# Interface changes in a minibinder against a PadR family regulator

The target was a PadR family transcriptional regulator from the TACK group, or possibly a single domain of that protein. Its binding site was a mostly helical surface where nonpolar and aromatic side chains lay among charged ones.

Target sequence: MGTAYQRLVRKLTIENLWLYVMSILKKEPLYGYEIGEKIGKNFGFKPGKVTCYMVLYKLKSEGLITTKTVPGNSGGPQRKYYVITPEGEKALEKAKTFLRKLYQEL

Starting minibinder, 64 residues: SNMSEKEVLKLVPKMIKTFKAIVKKNGGKSKAVAKDFRAFLEKEGALDDFDDLFMFLKSIYLDQ

Predicted structure:
């Protein structure tokens, strides 16, 4: 289980992965496989592959992201981009404002 | 996990349905739910993600 600090870090990162997924997608639309890699590079923790796609599925069901399908190159399989929605941008900004307020009072 | 994107995309909705069924079957008892869900993930080849997946799904469908 770990120390109180270690539990806090887990709760603020992997257990709230949606925040980091949304932050990455606000910058640009991405393929699913790119999102986990960019979270690793930008935030220093790497989500599991299945976990990342589960979060994407739930975010889409909530209307915070959407997908676009593009034709595959030279008859290859179609590819799916993930795109933040206006509702997603609002949710992300609300979360950032909340976290800023907490940080300022701690 | 060496699962393809297509395999993972099929697994995710199946996993959610299965988790809900496991909760119903076990009367919401967390330890029994964890045991059955772990077995499901092992069978599907997604056991590495168990801790994160269980905590996420538990917060949505079990901690009511």
């Amino acid at each position: 289980m770990g120390t109180a600090y270690q539990r806090l870090v887990r709760k603020l990162t992997i257990e709230n992965l949606w925040l980091y997924v949304m932050s990455i997608l606000k910058k640009e639309p991405l393929y699913g496989y790119e999102i986990g890699e960019k979270i690793g590079k930008n935030f220093g923790f790497k989500p599991g592959k299945v976990t990342c796609y589960m979060v994407l599925y739930k975010l889409k069901s909530e209307g915070l992201i959407t997908t676009k399908t593009v034709p595959g190159n030279s008859g290859g399989p179609q590819r799916k981009y993930y795109v933040i929605t206006p509702e997603g941008e609002k949710a992300l900004e609300k979360a950032k404002t909340f976290l800023r307020k907490l940080y300022q009072e701690l | 996990s060496n699962m393809s994107e297509k395999e993972v995309l099929k697994l995710v909705p199946k996993m959610i349905k299965t988790f809900k069924a496991i909760v119903k079957k076990n009367g919401g008892k967390s330890k029994a739910v964890a045991k059955d869900f772990r077995a499901f993930l092992e069978k599907e080849g997604a056991l590495d993600d168990f801790d994160d997946l269980f905590m996420f799904l538990k917060s949505i469908y079990l901690d009511q």

At the start, binder helix 1 lay along target K49, V50, Y53, M54 and Y57. A binder loop met target G48, V50 and T51, and helix 3 spanned the surface from target R10 and I14 to M54 and K58. All structures and binding outcomes described here were computed, and none was measured. Each step was made on the template, meaning the best design up to that point, and compared with it.

## Step 1: I60D

Binder I60, in helix 3, rested against target K58. Changing it to aspartate improved the modelled interface. D60 formed a salt bridge with K58, while binder F56 shifted from K58 toward target E15 and T51, and binder L57 left target M54. Pairing the lysine with an opposite charge probably helped. This variant became the template.

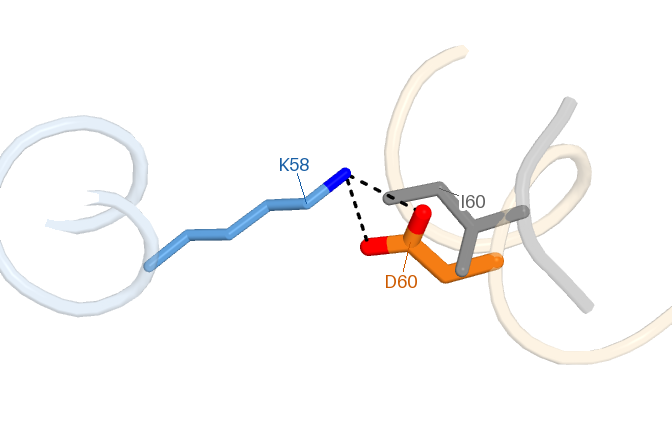
Binder I60D beside target K58, with the old side chain in gray, the new one in orange and the target in blue. The close-ups each come from a single predicted structure, whose polar contacts are dashed; the text goes by what most predictions agree on, which may be fewer bonds.

## Step 2: I16S

Serine replaced binder I16, a helix 1 residue that leaned on target Y57. The variant was predicted to bind far more weakly, and the template was kept. S16 only grazed target M54 and no longer covered Y57. A small polar side chain probably could not supply the nonpolar surface that isoleucine had offered the tyrosine ring.

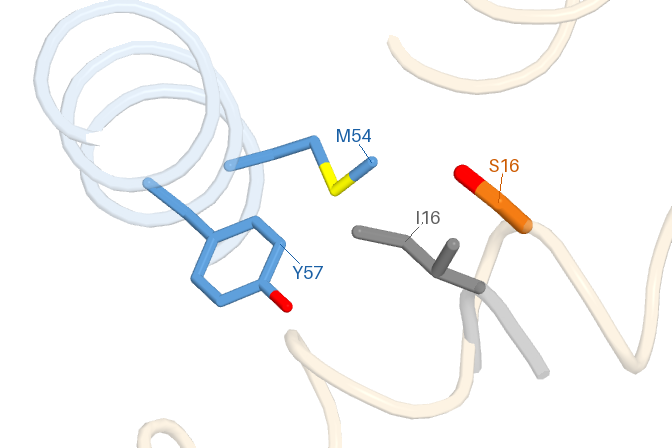
Binder I16S with target M54 and Y57.

## Step 3: V8D and D51E

This step changed binder V8 to aspartate and D51 to glutamate. V8, in helix 1, sat against target K49, V50 and Y53, whereas D51, in helix 3, hardly reached target R10. Predicted binding was reduced, and neither change was kept.

D8 made a salt bridge with target K49 but lost V50, and the backbone hydrogen bond between binder M3 and K49 gave way to a bond from binder S4. E51 remained peripheral. Putting a charge into a nonpolar contact at position 8 seemed the likelier cause, although that change was not tested alone.

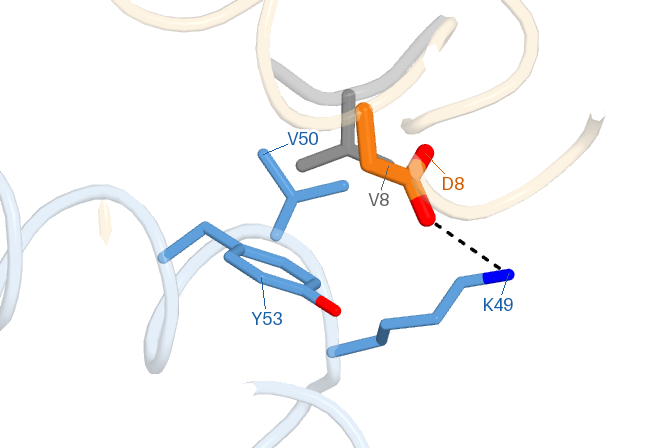
Binder V8D with target K49, V50 and Y53.

## Step 4: V12F and I16L

In binder helix 1, V12 became phenylalanine and I16 became leucine. The valine had nestled among target Y53, M54 and Y57, and the isoleucine had touched Y57. The modelled interface deteriorated sharply, so the template stayed as it was.

F12 retained M54 and Y57 but lost Y53, and L16 found no lasting partner. Binder L9 also left Y53, and the hydrogen bond from binder E5 moved from Y53 to target Y82. The bulky ring may have unseated the helix, or leucine may have had the wrong shape to meet Y57; the two effects could not be separated.

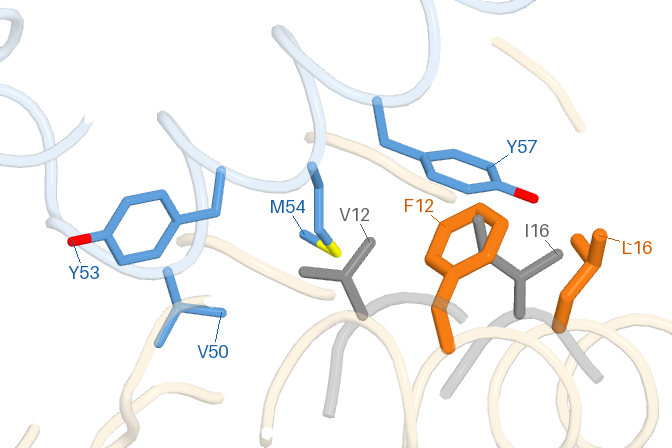
Binder V12F and I16L with target V50, Y53, M54 and Y57.

## Step 5: L53E

Binder L53, which reached from helix 3 to target V50, T51 and M54, was changed to glutamate. The change was predicted to be damaging and was dropped. E53 kept V50 and M54 but lost T51, and nearby binder D49 lost its hold on target G48 and V50. A carboxylate probably fitted this largely nonpolar patch poorly and disturbed the neighbouring acidic loop residue.

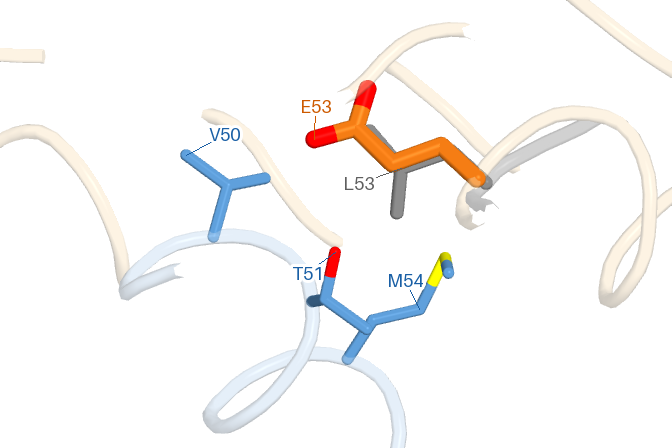
Binder L53E with target V50, T51 and M54.

## Step 6: D49E

The binder loop residue D49 was lengthened to glutamate. It had touched target G48 and V50 and hydrogen bonded to the backbone of V50 and T51, as well as to the T51 side chain. Predicted binding was improved, and the change entered the template.

E49 preserved those interactions and added a bond to the backbone of target K49. Binder M15 also gained contact with target V50, and binder L57 with target M54. Backbone NH groups at the beginning of a helix are good partners for a carboxylate, and the longer side chain probably reached them more comfortably.

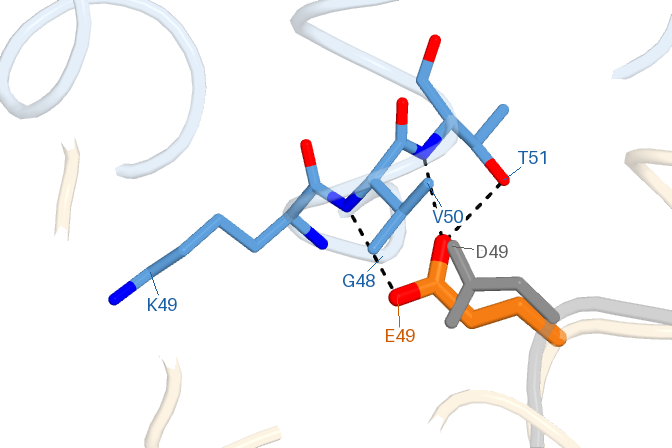
Binder D49E with target G48, K49, V50 and T51.

## Step 7: E49F

Phenylalanine took the place of binder E49, which had bonded to the target backbone from K49 to T51 and to the T51 hydroxyl. The result was expected to be a much weaker binder and was set aside. F49 touched only target V50. Binder L11 and M15 came away from V50, and binder D52 from target I14. The ring could not replace the carboxylate's hydrogen bonds, whose loss apparently loosened both contacting helices.

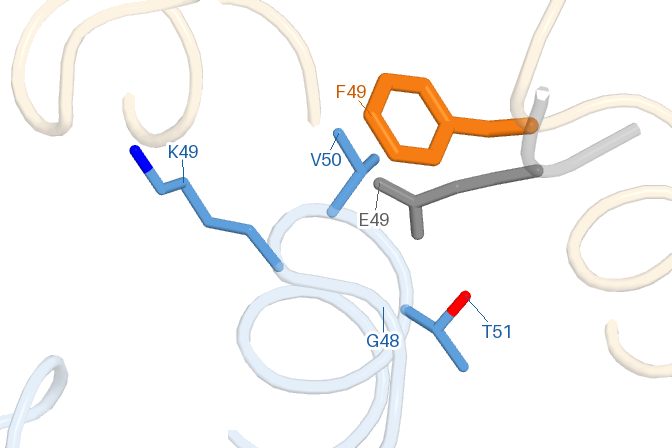
Binder E49F with target G48, K49, V50 and T51.

## Step 8: M3S

Binder M3, in the N-terminal loop, shared a backbone hydrogen bond with target K49. With serine in its place, predicted binding was essentially unchanged, and the template kept methionine. S3 had no persistent contact with the target, which suggested that this bond near the chain end contributed little.

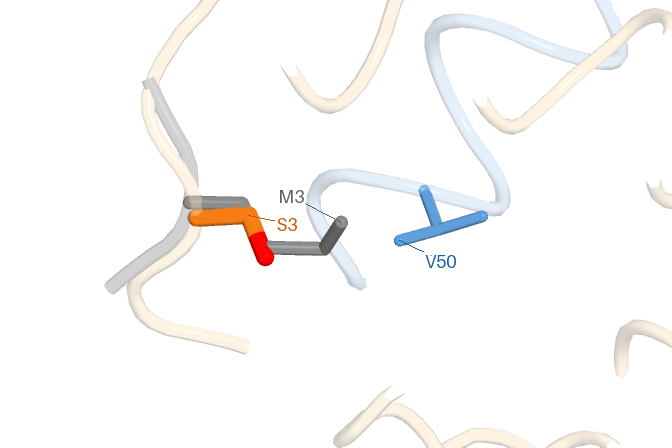
Binder M3S with target V50.

## Step 9: L53Y

Binder L53, still seated on target V50, T51 and M54, was changed to tyrosine. This variant was predicted to bind more weakly, so leucine stayed. The new tyrosine touched only V50, while binder M15 lost V50 and M54 and binder L11 lost V50. The ring was probably too bulky for the space. Together with L53E, this suggested that the position favored both the size and the nonpolar character of leucine.

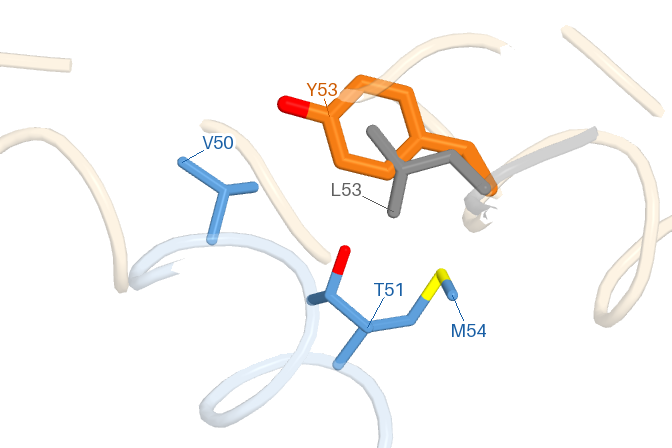
Binder L53Y with target V50, T51 and M54.

## Step 10: F56Y and D60W

In binder helix 3, F56 became tyrosine and D60 became tryptophan. F56 had lain against target E15, T51, M54 and V55, and D60 had been paired with target K58. Together the changes were predicted to be advantageous, and both joined the template.

Y56 kept the ring's contacts and added hydrogen bonds to the backbone of target I14, E15 and L17. W60 gave up the salt bridge and lay across target M54 and K58. Either the new bonds or the broader nonpolar cover could have produced the gain, since neither change was made alone. Lysine has a charged tip and a hydrocarbon stem, which may explain why it accommodated such different partners.

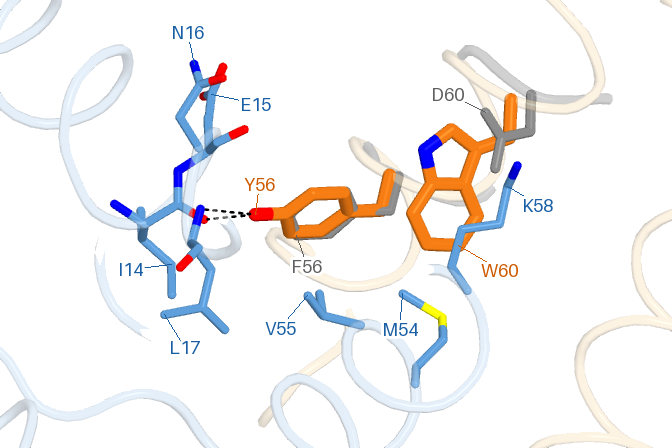
Binder F56Y and D60W with target I14, E15, N16, L17, M54, V55 and K58.

## Step 11: V12I

Binder V12, in contact with target Y53, M54 and Y57, was enlarged to isoleucine. The change was predicted to be tolerated but brought no clear gain and was not adopted. I12 met the same target residues. There appeared to be room for a slightly larger branched side chain, which kept the Y53 contact that was lost in step 4.

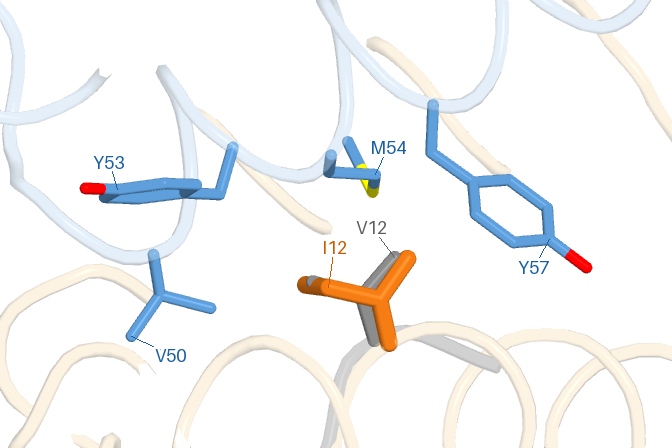
Binder V12I with target V50, Y53, M54 and Y57.

## Step 12: E5A and D51S

Alanine replaced binder E5, which had rested on target Y53 from helix 1 and hydrogen bonded to it, and serine replaced binder D51, which had brushed target R10. Predicted binding stayed about level, and the template was retained. A5 and S51 made only glancing contact with Y53 and R10, respectively. Neither acid seemed essential, perhaps because water could satisfy polar groups at the rim just as well.

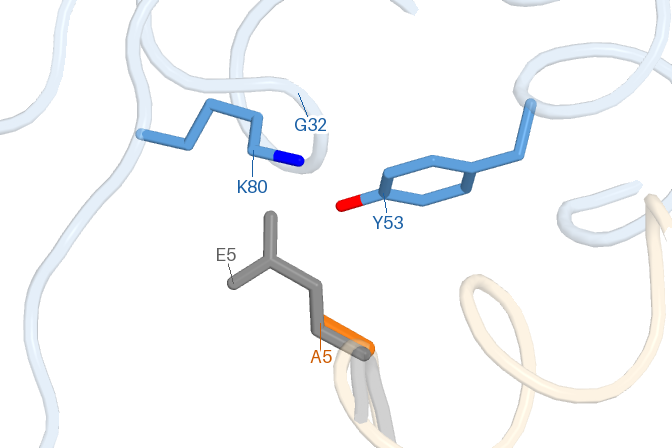
Binder E5A with target G32, Y53 and K80.

## Step 13: E49K and D51E

Binder E49, bonded to the target from K49 to T51, was changed to lysine, and binder D51, at the fringe of target R10, to glutamate. The modelled interface deteriorated, and both changes were discarded.

The new lysine touched only target V50 and made none of the former hydrogen bonds, while E51 had no stable target contact. As with E49F, binder L11 and M15 left target V50 and binder D52 left target I14. Fresh contacts from binder W60 to target V55 and binder Y61 to target K58 did not compensate. The repeated pattern pointed to the missing carboxylate at position 49, though this step did not isolate it.

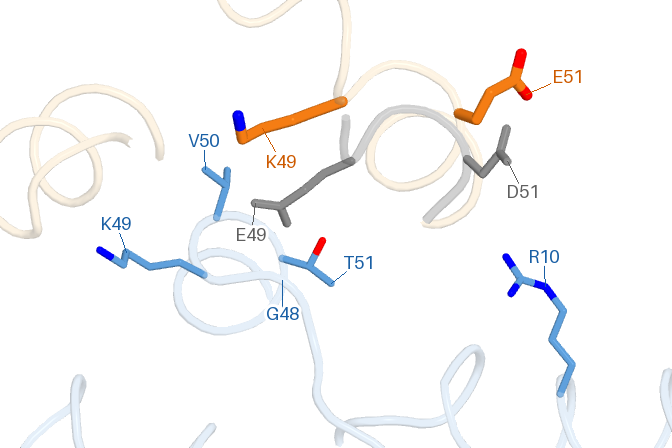
Binder E49K and D51E with target R10, G48, K49, V50 and T51.

## Step 14: D51Y

Tyrosine was placed at binder D51, which had only skimmed target R10. The variant was expected to be neither a stronger nor a weaker binder, and aspartate remained in the template. Y51 settled against R10, but neighbouring binder D52 lost target I14, so the gain and the loss may have cancelled.

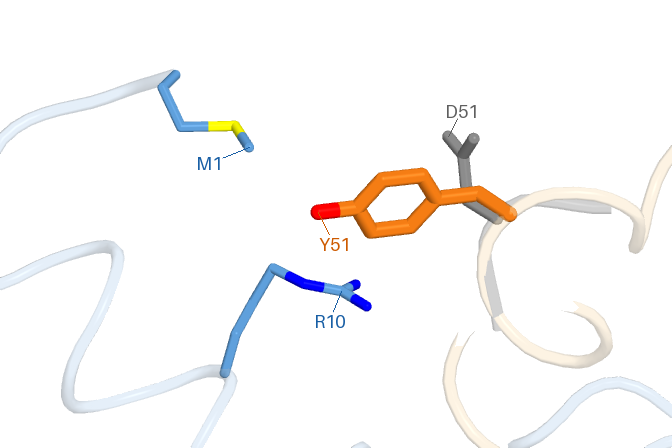
Binder D51Y with target M1 and R10.

## Step 15: Y56L

Binder Y56 was changed to leucine. Its ring had contacted target E15, T51, M54 and V55, and it had bonded to the backbone of target I14, E15 and L17. Predicted binding was about unchanged, and the template kept tyrosine.

L56 touched just E15 and M54 and made no hydrogen bonds to the target. Meanwhile, binder M55 gained target R10 and I14, and binder I16 gained target M54. Those contacts may have compensated, or the tyrosine's bonds may have been worth less than they appeared.

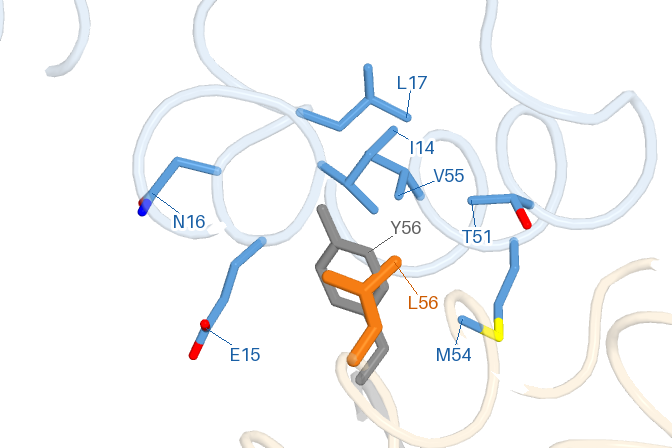
Binder Y56L with target I14, E15, N16, L17, T51, M54 and V55.

## Step 16: I22L

Leucine replaced binder I22, a helix 1 residue with no sustained target contact. The change was predicted to be tolerated, with no clear benefit, and was not carried forward. L22 also stayed clear of the target, which probably explained the lack of effect.

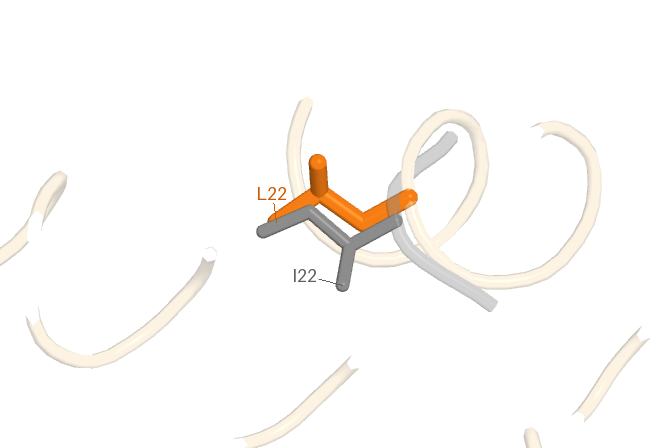
Binder I22L, with no target residue near enough to be drawn.

## The design with D49E, F56Y and I60W

The best design overall was the template from step 10. It carried D49E, F56Y and I60W, the last reached by way of aspartate. It was predicted to bind far more tightly than the start, and its interface was modelled with confidence.

Final sequence: SNMSEKEVLKLVPKMIKTFKAIVKKNGGKSKAVAKDFRAFLEKEGALDEFDDLFMYLKSWYLDQ

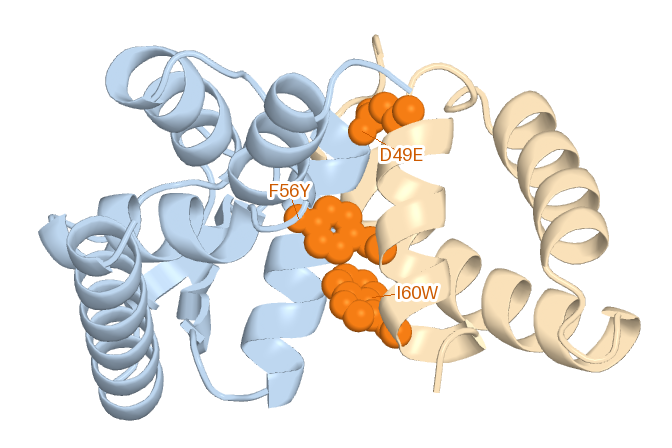
The final complex, with the target in pale blue, the binder in pale orange and side chains that differ from the start as orange spheres.

## What the predictions favored

At binder position 49, the predictions favored a carboxylate facing the target backbone from K49 to T51, with glutamate ahead of aspartate. They also favored aliphatic side chains over target V50, Y53, M54 and Y57: valine at binder position 8, valine or isoleucine at 12, isoleucine at 16 and leucine at 53. Near target M54 and K58, binder W60 did well alongside either tyrosine or leucine at 56. Binder positions 3, 5, 22 and 51 accepted changes with little predicted effect.

The predictions argued against removing the acid at binder position 49, shrinking 16 to serine, or putting a charge or a large ring at 53. On the less direct evidence of paired changes, aspartate at 8 and the combination of phenylalanine at 12 with leucine at 16 were also best avoided.